Client: My target is the antidote component of a toxin-antitoxin system from Geminocystaceae, possibly just one domain of it.

Target sequence: MLPTDLFPNLSTDGTSITIPLTDLDGLTASEADPATGDGRELARILVNSMVTKYLEIPQQDRPARFVASKANPQGIGVEQIRQTYTLGFDVLLDSAGVAMVSEA

My starting design, an 81-residue minibinder: NSESEELEELERNIQNLKQNLAILERSIPEDEEEARFKKFMKQFLKALIPLLEASKNKPPSDKPFNIIVQMSPRKKKKKKQ

Co-folded model of the target and the binder:
């Protein structure tokens, strides 16, 4: 899976990665502005845009070692609903790395 | 107190992200495509952490969410036939 499979217009100059706002559904220029934005909302939209693009890939064409999903909203008290994003990685690890997973 | 509960959940998400980023960094790519994807995802996940941390002092979000990273380890085959 290429990064552009998840962010079609992603580019790099070797130092930075640029993801244009056209790849980030629902992100306004004000929200993306470091002086006025909310980092939680930027993080949410980054992940939501990636997961949404992943889910557009036909299941038979999805990579074997990465899965992304957007669960049904979870209730968190009175009438507040929490959206859960899950990013799963199938990774090859040495013994020390396997131990780190068991501790998590 | 809903502010306390949201802060606790935010901290849990940040810690999950940090722990799993450390695991991802130790992963061994099996080919060039996996190596490029690992590099990208490391950078992507690493960028999320300061965005979430910068929000700890902000009011509860009207769009609450969780980001959960999970690592499924596989072992390199070492057995000979």
């Amino acid at each position: 899976m290429l990064p552009t499979d998840l962010f079609p217009n992603l580019s790099t100059d070797g130092t930075s990665i640029t993801i244009p706002l056209t790849d980030l559904d629902g992100l306004t220029a004000s929200e993306a502005d470091p002086a006025t934005g909310d980092g939680r909302e930027l993080a949410r939209i980054l992940v939501n845009s990636m997961v949404t693009k992943y889910l557009e890939i036909p299941q038979q064409d999805r990579p074997a070692r990465f899965v992304a999903s957007k669960a049904n909203p979870q209730g968190i008290g009175v009438e507040q609903i929490r959206q859960t994003y899950t990013l799963g990685f199938d990774v090859l690890l040495d013994s020390a790395g396997v131990a780190m997973v068991s501790e998590a | 107190n809903s502010e306390s509960e949201e802060l606790e959940e935010l901290e849990r998400n940040i810690q999950n992200l940090k722990q799993n980023l450390a695991i991802l960094e130790r992963s061994i790519p099996e080919d060039e495509e996996e190596a490029r994807f690992k590099k990208f995802m490391k950078q992507f996940l690493k960028a999320l952490i300061p965005l979430l941390e910068a929000s700890k002092n902000k009011p509860p979000s009207d769009k609450p969410f969780n980001i959960i990273v999970q690592m499924s380890p596989r072992k390199k085959k070492k057995k000979k036939q």

What is the site like?

Consultant: The target offers a strand running from about Q80 to L93, and a helical face that includes A43, L46, V47 and M50. The binder pairs its own strand with the first and lays its second helix against the other, while its first helix reaches target M100 and V101. All structures and outcomes here come from computation, and none is measured.

Client: What does S72R+R74Y do, in the binder's strand?

Consultant: The mutant ranks level with the parent, the best design so far, which for now is the start. Y74 gives up a salt bridge to target D90 but also ends the like-charge pairing with target R65, while R72 touches D90. Both keep their backbone hydrogen bonds, which may matter more.

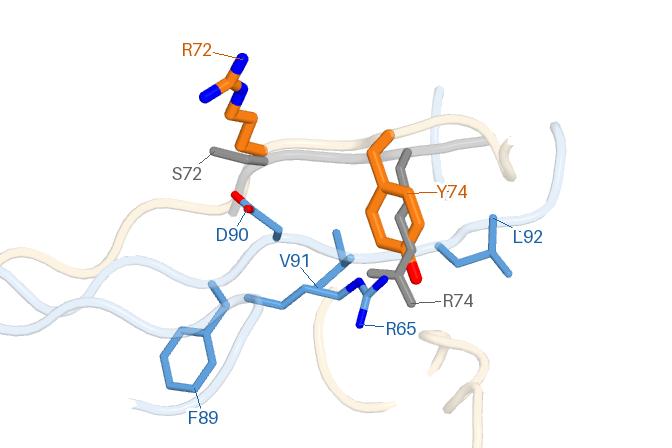
S72R+R74Y near target R65, D90 and V91, with old side chains gray, new ones orange and target residues blue. The close-ups each come from a single predicted structure, whose polar contacts are dashed; a bond that most other predictions lack is treated as absent in the text.

Client: And E34Q+P73A, in the second helix and the strand?

Consultant: The predicted effect is neutral. Uncharged Q34 loses the salt bridge to target R65, and A73 meets target V101 as the proline does. That salt bridge looks dispensable.

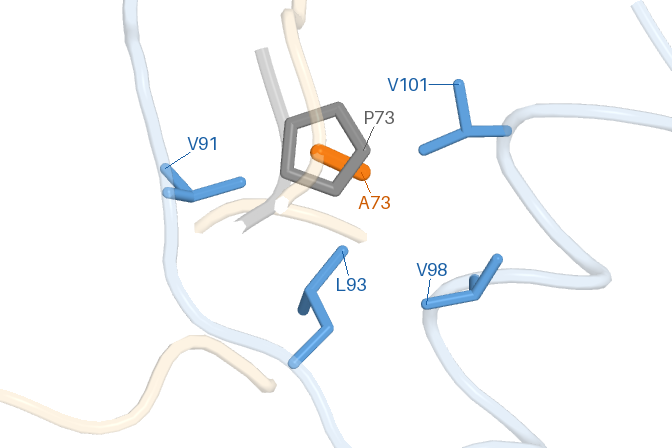
P73A beside target V91, L93, V98 and V101.

Client: What about K63I, where the strand begins?

Consultant: Predicted affinity holds steady. The lysine pairs with target E41 but lies near the positive target R44. Isoleucine still touches R44 and removes both attraction and repulsion, which may cancel.

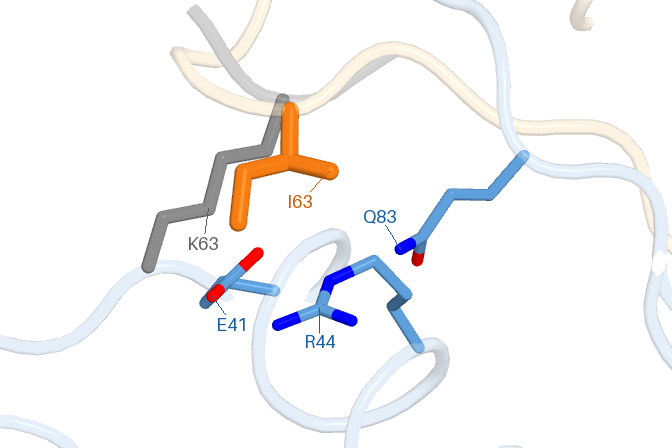
K63I with target E41, R44 and Q83.

Client: How does F65L fare, further along the strand?

Consultant: It ranks about the same. Leucine keeps target R44 and Y85, trading R40 and Q83 for A43. A smaller hydrophobic side chain seems adequate here.

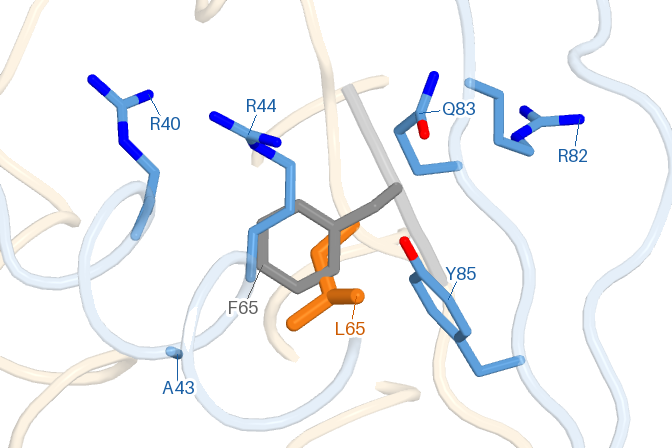
F65L among target R40, A43, R44, Q83 and Y85.

Client: E34D+K58N, in the second helix and the loop after it?

Consultant: There is no real change in rank. The shorter D34 falls short of a salt bridge with target R65, again at no evident cost. Position 58 only grazes target D38 and R40 with either side chain.

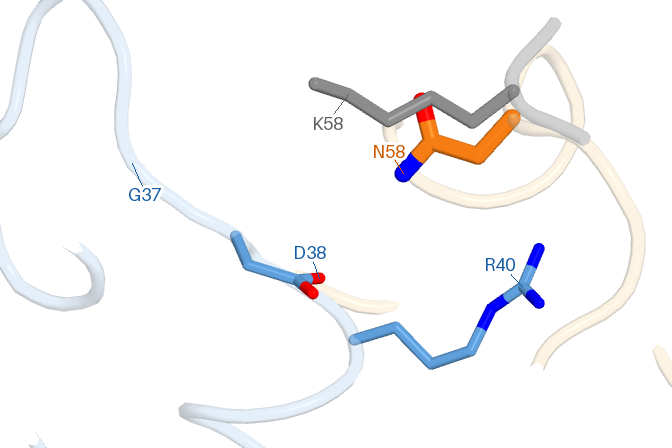
K58N near target G37, D38 and R40.

Client: What comes of L24M+K75S, in the first helix and the strand?

Consultant: The predicted effect is negligible. Flexible M24 reaches target F89, which leucine only skims, and position 75 stays on the fringe of target L92. The extra hydrophobic contact brings no net gain.

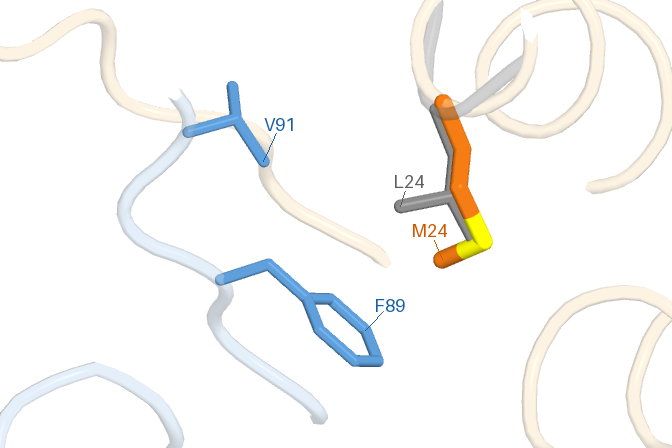
L24M beside target F89 and V91.

Client: And L52M, in the second helix?

Consultant: It ties with the parent. Methionine keeps target A43 and lets go of R40, so one sizeable nonpolar residue apparently stands in for another.

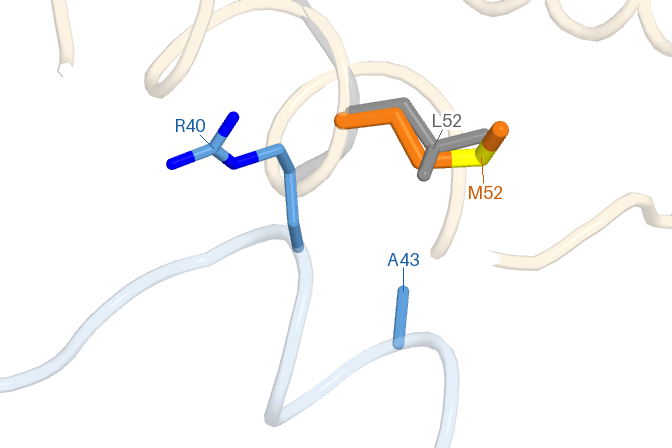
L52M with target R40 and A43.

Client: What about I28E+N66P, in the loop between the helices and in the strand?

Consultant: Predicted affinity falls sharply. N66 makes backbone hydrogen bonds with target Q83 and Y85, whereas P66 loses them and sits against I81 and R82. Proline has no amide hydrogen to donate, so it probably disrupts the strand pairing. E28 also gives up isoleucine's nonpolar contact with target L92, though it keeps the backbone bond, so either replacement may contribute.

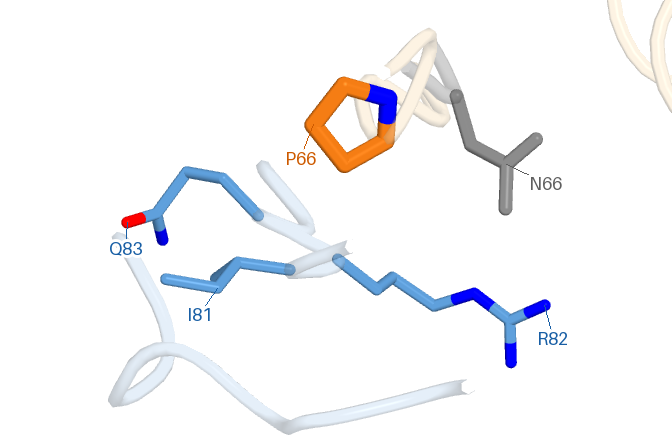
N66P near target I81, R82 and Q83, with the old binder laid onto the new pose.

Client: R36H, in the second helix?

Consultant: The ranking hardly moves. Arginine brushes target L2, while histidine rests on P3, a contact that seems to add little.

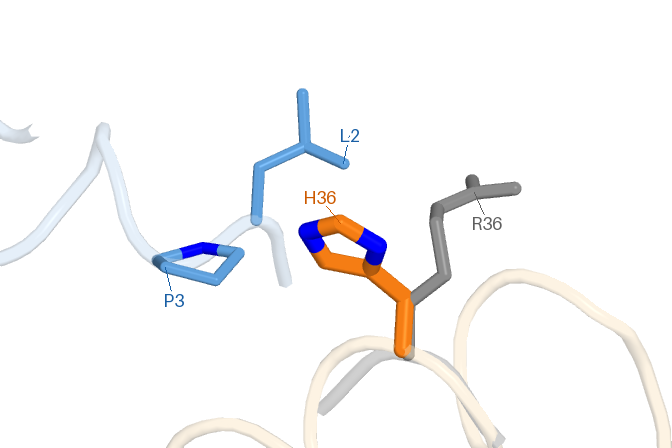
R36H near target L2 and P3.

Client: What does K63I+P64V do at the start of the strand?

Consultant: This mutant ranks higher and becomes the parent. V64 keeps the backbone bond to target Q83, adds one to I81, and touches I76. Binder D62 also bonds to the I81 backbone, and I63 now lies against target R44, I81 and Q83. Valine suits a strand and supplies the amide hydrogen that proline lacks, so the pairing can plausibly extend. Since K63I alone is neutral, the gain probably comes from P64V or the combination.

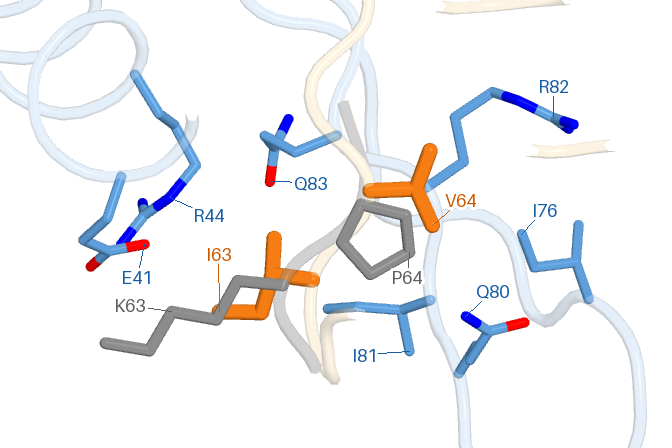
K63I+P64V with target R44, I76, I81 and Q83.

Client: From there, what about I63A+V64P?

Consultant: The predicted effect is negative. Binder positions 62 and 64 lose their backbone bonds to target I81, and A63 is too short to keep isoleucine's hold on target R44, I81 and Q83. This fits a need for the longer pairing, though the two replacements cannot be separated.

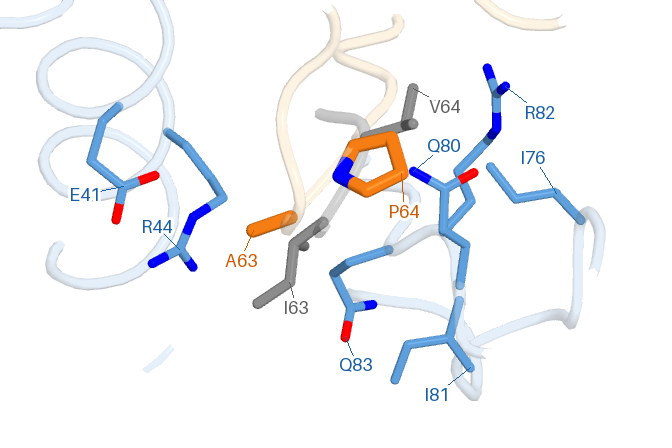
I63A+V64P with target R44, I76, I81 and Q83.

Client: L51G+K58Y, in the second helix and the following loop?

Consultant: Predicted affinity is essentially unchanged. Glycine gives up leucine's contacts with target G39, L42 and A43, and Y58 remains peripheral, near target R40. The contacts don't explain why that loss is tolerated.

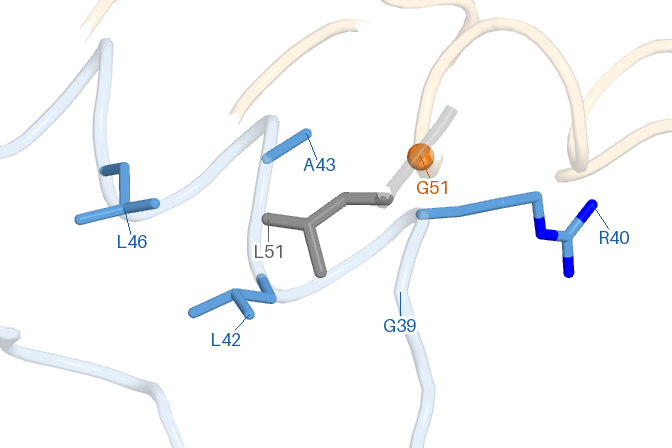
L51G near target G39, L42 and A43.

Client: How does Q70G fare, in the middle of the strand?

Consultant: It ranks lower. The backbone bonds to target L87 and F89 survive, but the side-chain contact with T86 goes, as does binder R74's backbone bond to target L93. Glycine's flexibility may loosen the strand.

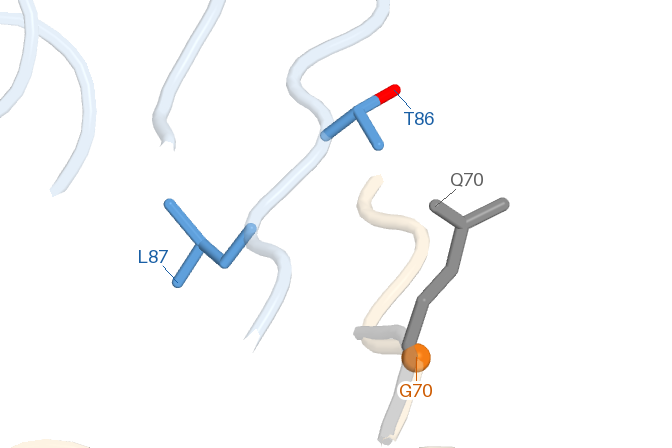
Q70G beside target T86 and L87.

Client: And D62E, in the loop just before the strand?

Consultant: The predicted effect is neutral. Either acid bonds to target I81 through the backbone, so side-chain length seems unimportant.

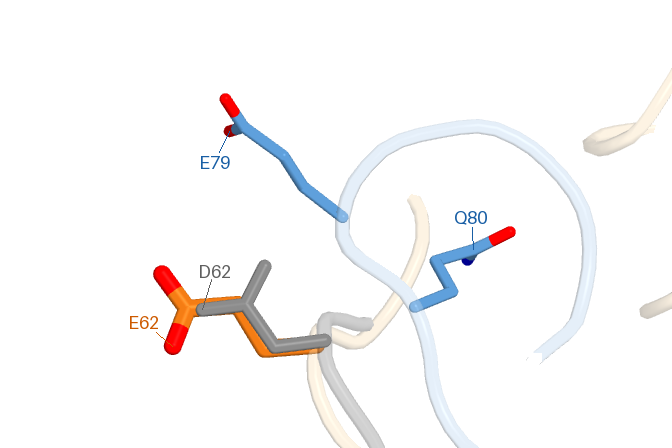
D62E near target E79 and Q80.

Client: What about L45F, in the second helix?

Consultant: Predicted affinity rises, and the replacement is carried into the parent. Leucine touches target F89, while phenylalanine reaches both F89 and L87. The larger ring probably fills the hydrophobic space between the binder's helix and the target's strand more fully.

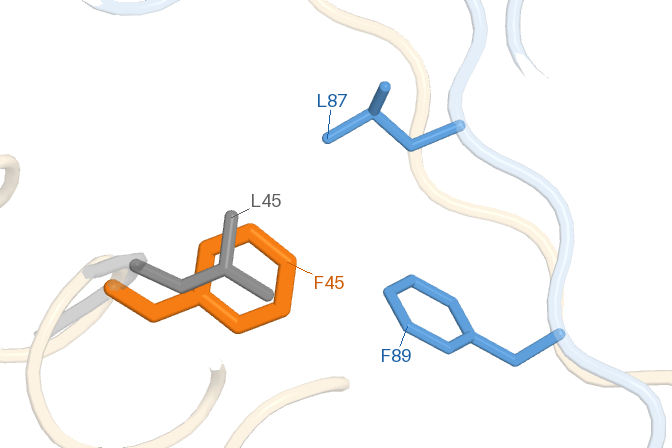
L45F against target L87 and F89.

Client: D62K+N66D, in the loop and the strand?

Consultant: The mutant is on a par with the parent. K62 retains the backbone bond to target I81. D66 preserves asparagine's backbone bonds to target Q83 and Y85 and its hydrogen bond to T84. Unlike proline, aspartate leaves the pairing intact.

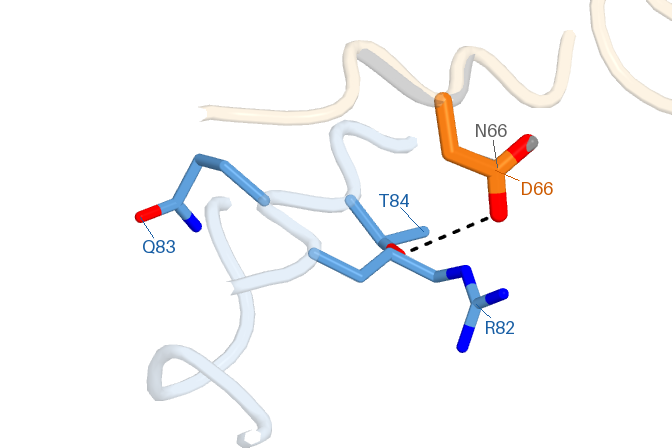
N66D with target R82, Q83 and T84.

Client: What comes of I23L+V64P, in the first helix and the strand?

Consultant: It ranks far lower. P64 again forfeits the backbone bond to target I81, and L23 keeps target M100 and V101 but loses L93. Elsewhere, binder S55 loses its hydrogen bonds to target G39 and R40. Proline is a likely contributor, but the size of the drop suggests that the different branching at 23 may matter too.

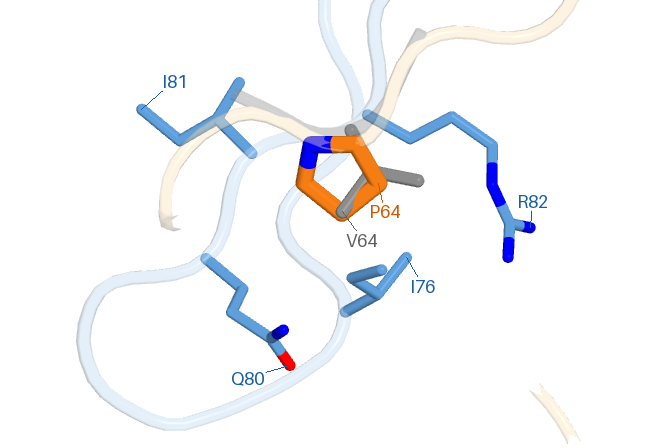
V64P near target I76, Q80, I81 and R82.

Client: And D62K by itself?

Consultant: Predicted affinity stays where it is. The backbone bond to target I81 survives the charge reversal, so this loop position appears to work through its main chain.

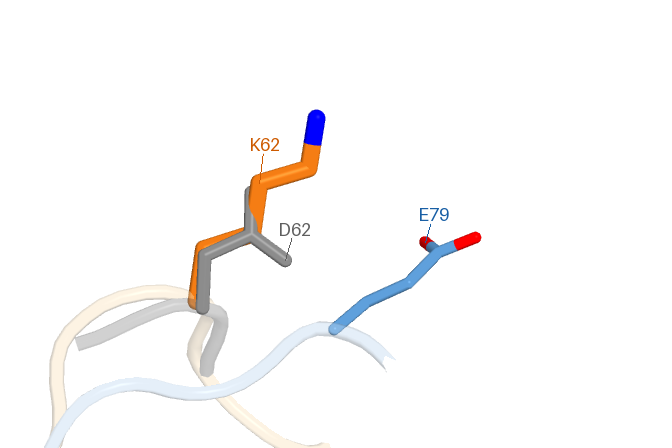
D62K near target E79.

Client: What does S27E do, in the loop between the helices?

Consultant: The predicted effect is negative. Glutamate keeps serine's contact with target V91 and adds contact and a hydrogen bond with L92. However, binder I23 loses target L93 and V101, and binder I28 loses its side-chain contact with L92. A longer, charged residue may unsettle this hydrophobic patch.

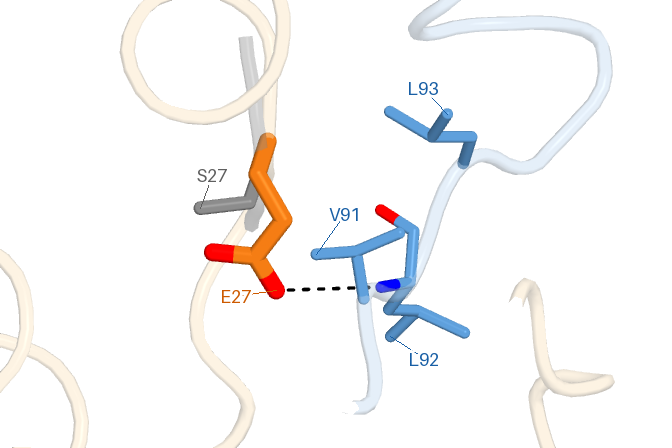
S27E beside target V91, L92 and L93.

Client: Which design comes out best overall?

Consultant: The one carrying L45F+K63I+P64V. It ranks far higher than the start, and its interface is predicted with confidence.

Final sequence: NSESEELEELERNIQNLKQNLAILERSIPEDEEEARFKKFMKQFFKALIPLLEASKNKPPSDIVFNIIVQMSPRKKKKKKQ

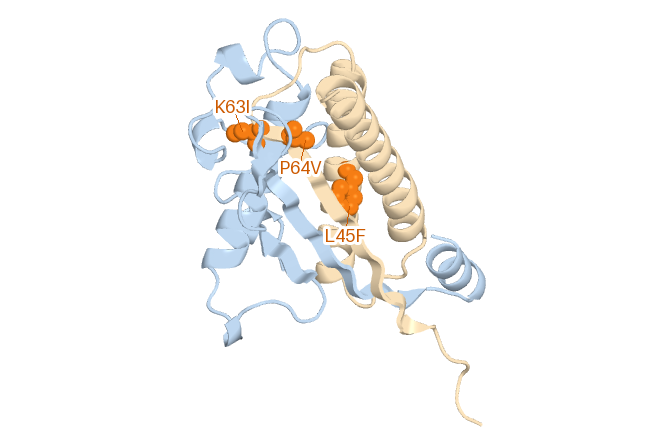
The final complex, with the target pale blue, the binder pale orange and side chains that differ from the start as orange spheres.

Client: So what does this target want from a binder?

Consultant: The predictions favor a long backbone pairing, from binder positions 62 to 76, along target I81 to L93. Valine at 64, alongside isoleucine at 63, suits its beginning. They also favor a large hydrophobic side chain at 45, with phenylalanine covering target L87 and F89. Binder F37, F40, M41, F44 and L48 supply the neighboring nonpolar surface, though no mutant tests them. Near target L92, L93 and V101, the predictions support keeping I23, I28 and a small residue at 27, with the two isoleucines tested only in double mutants.

Binder positions 34, 58 and 62 look tolerant, as does the charge at 74. The things to avoid are proline at 64 or 66, glycine at 70 and glutamate at 27, which appear to cost strand pairing or hydrophobic contact.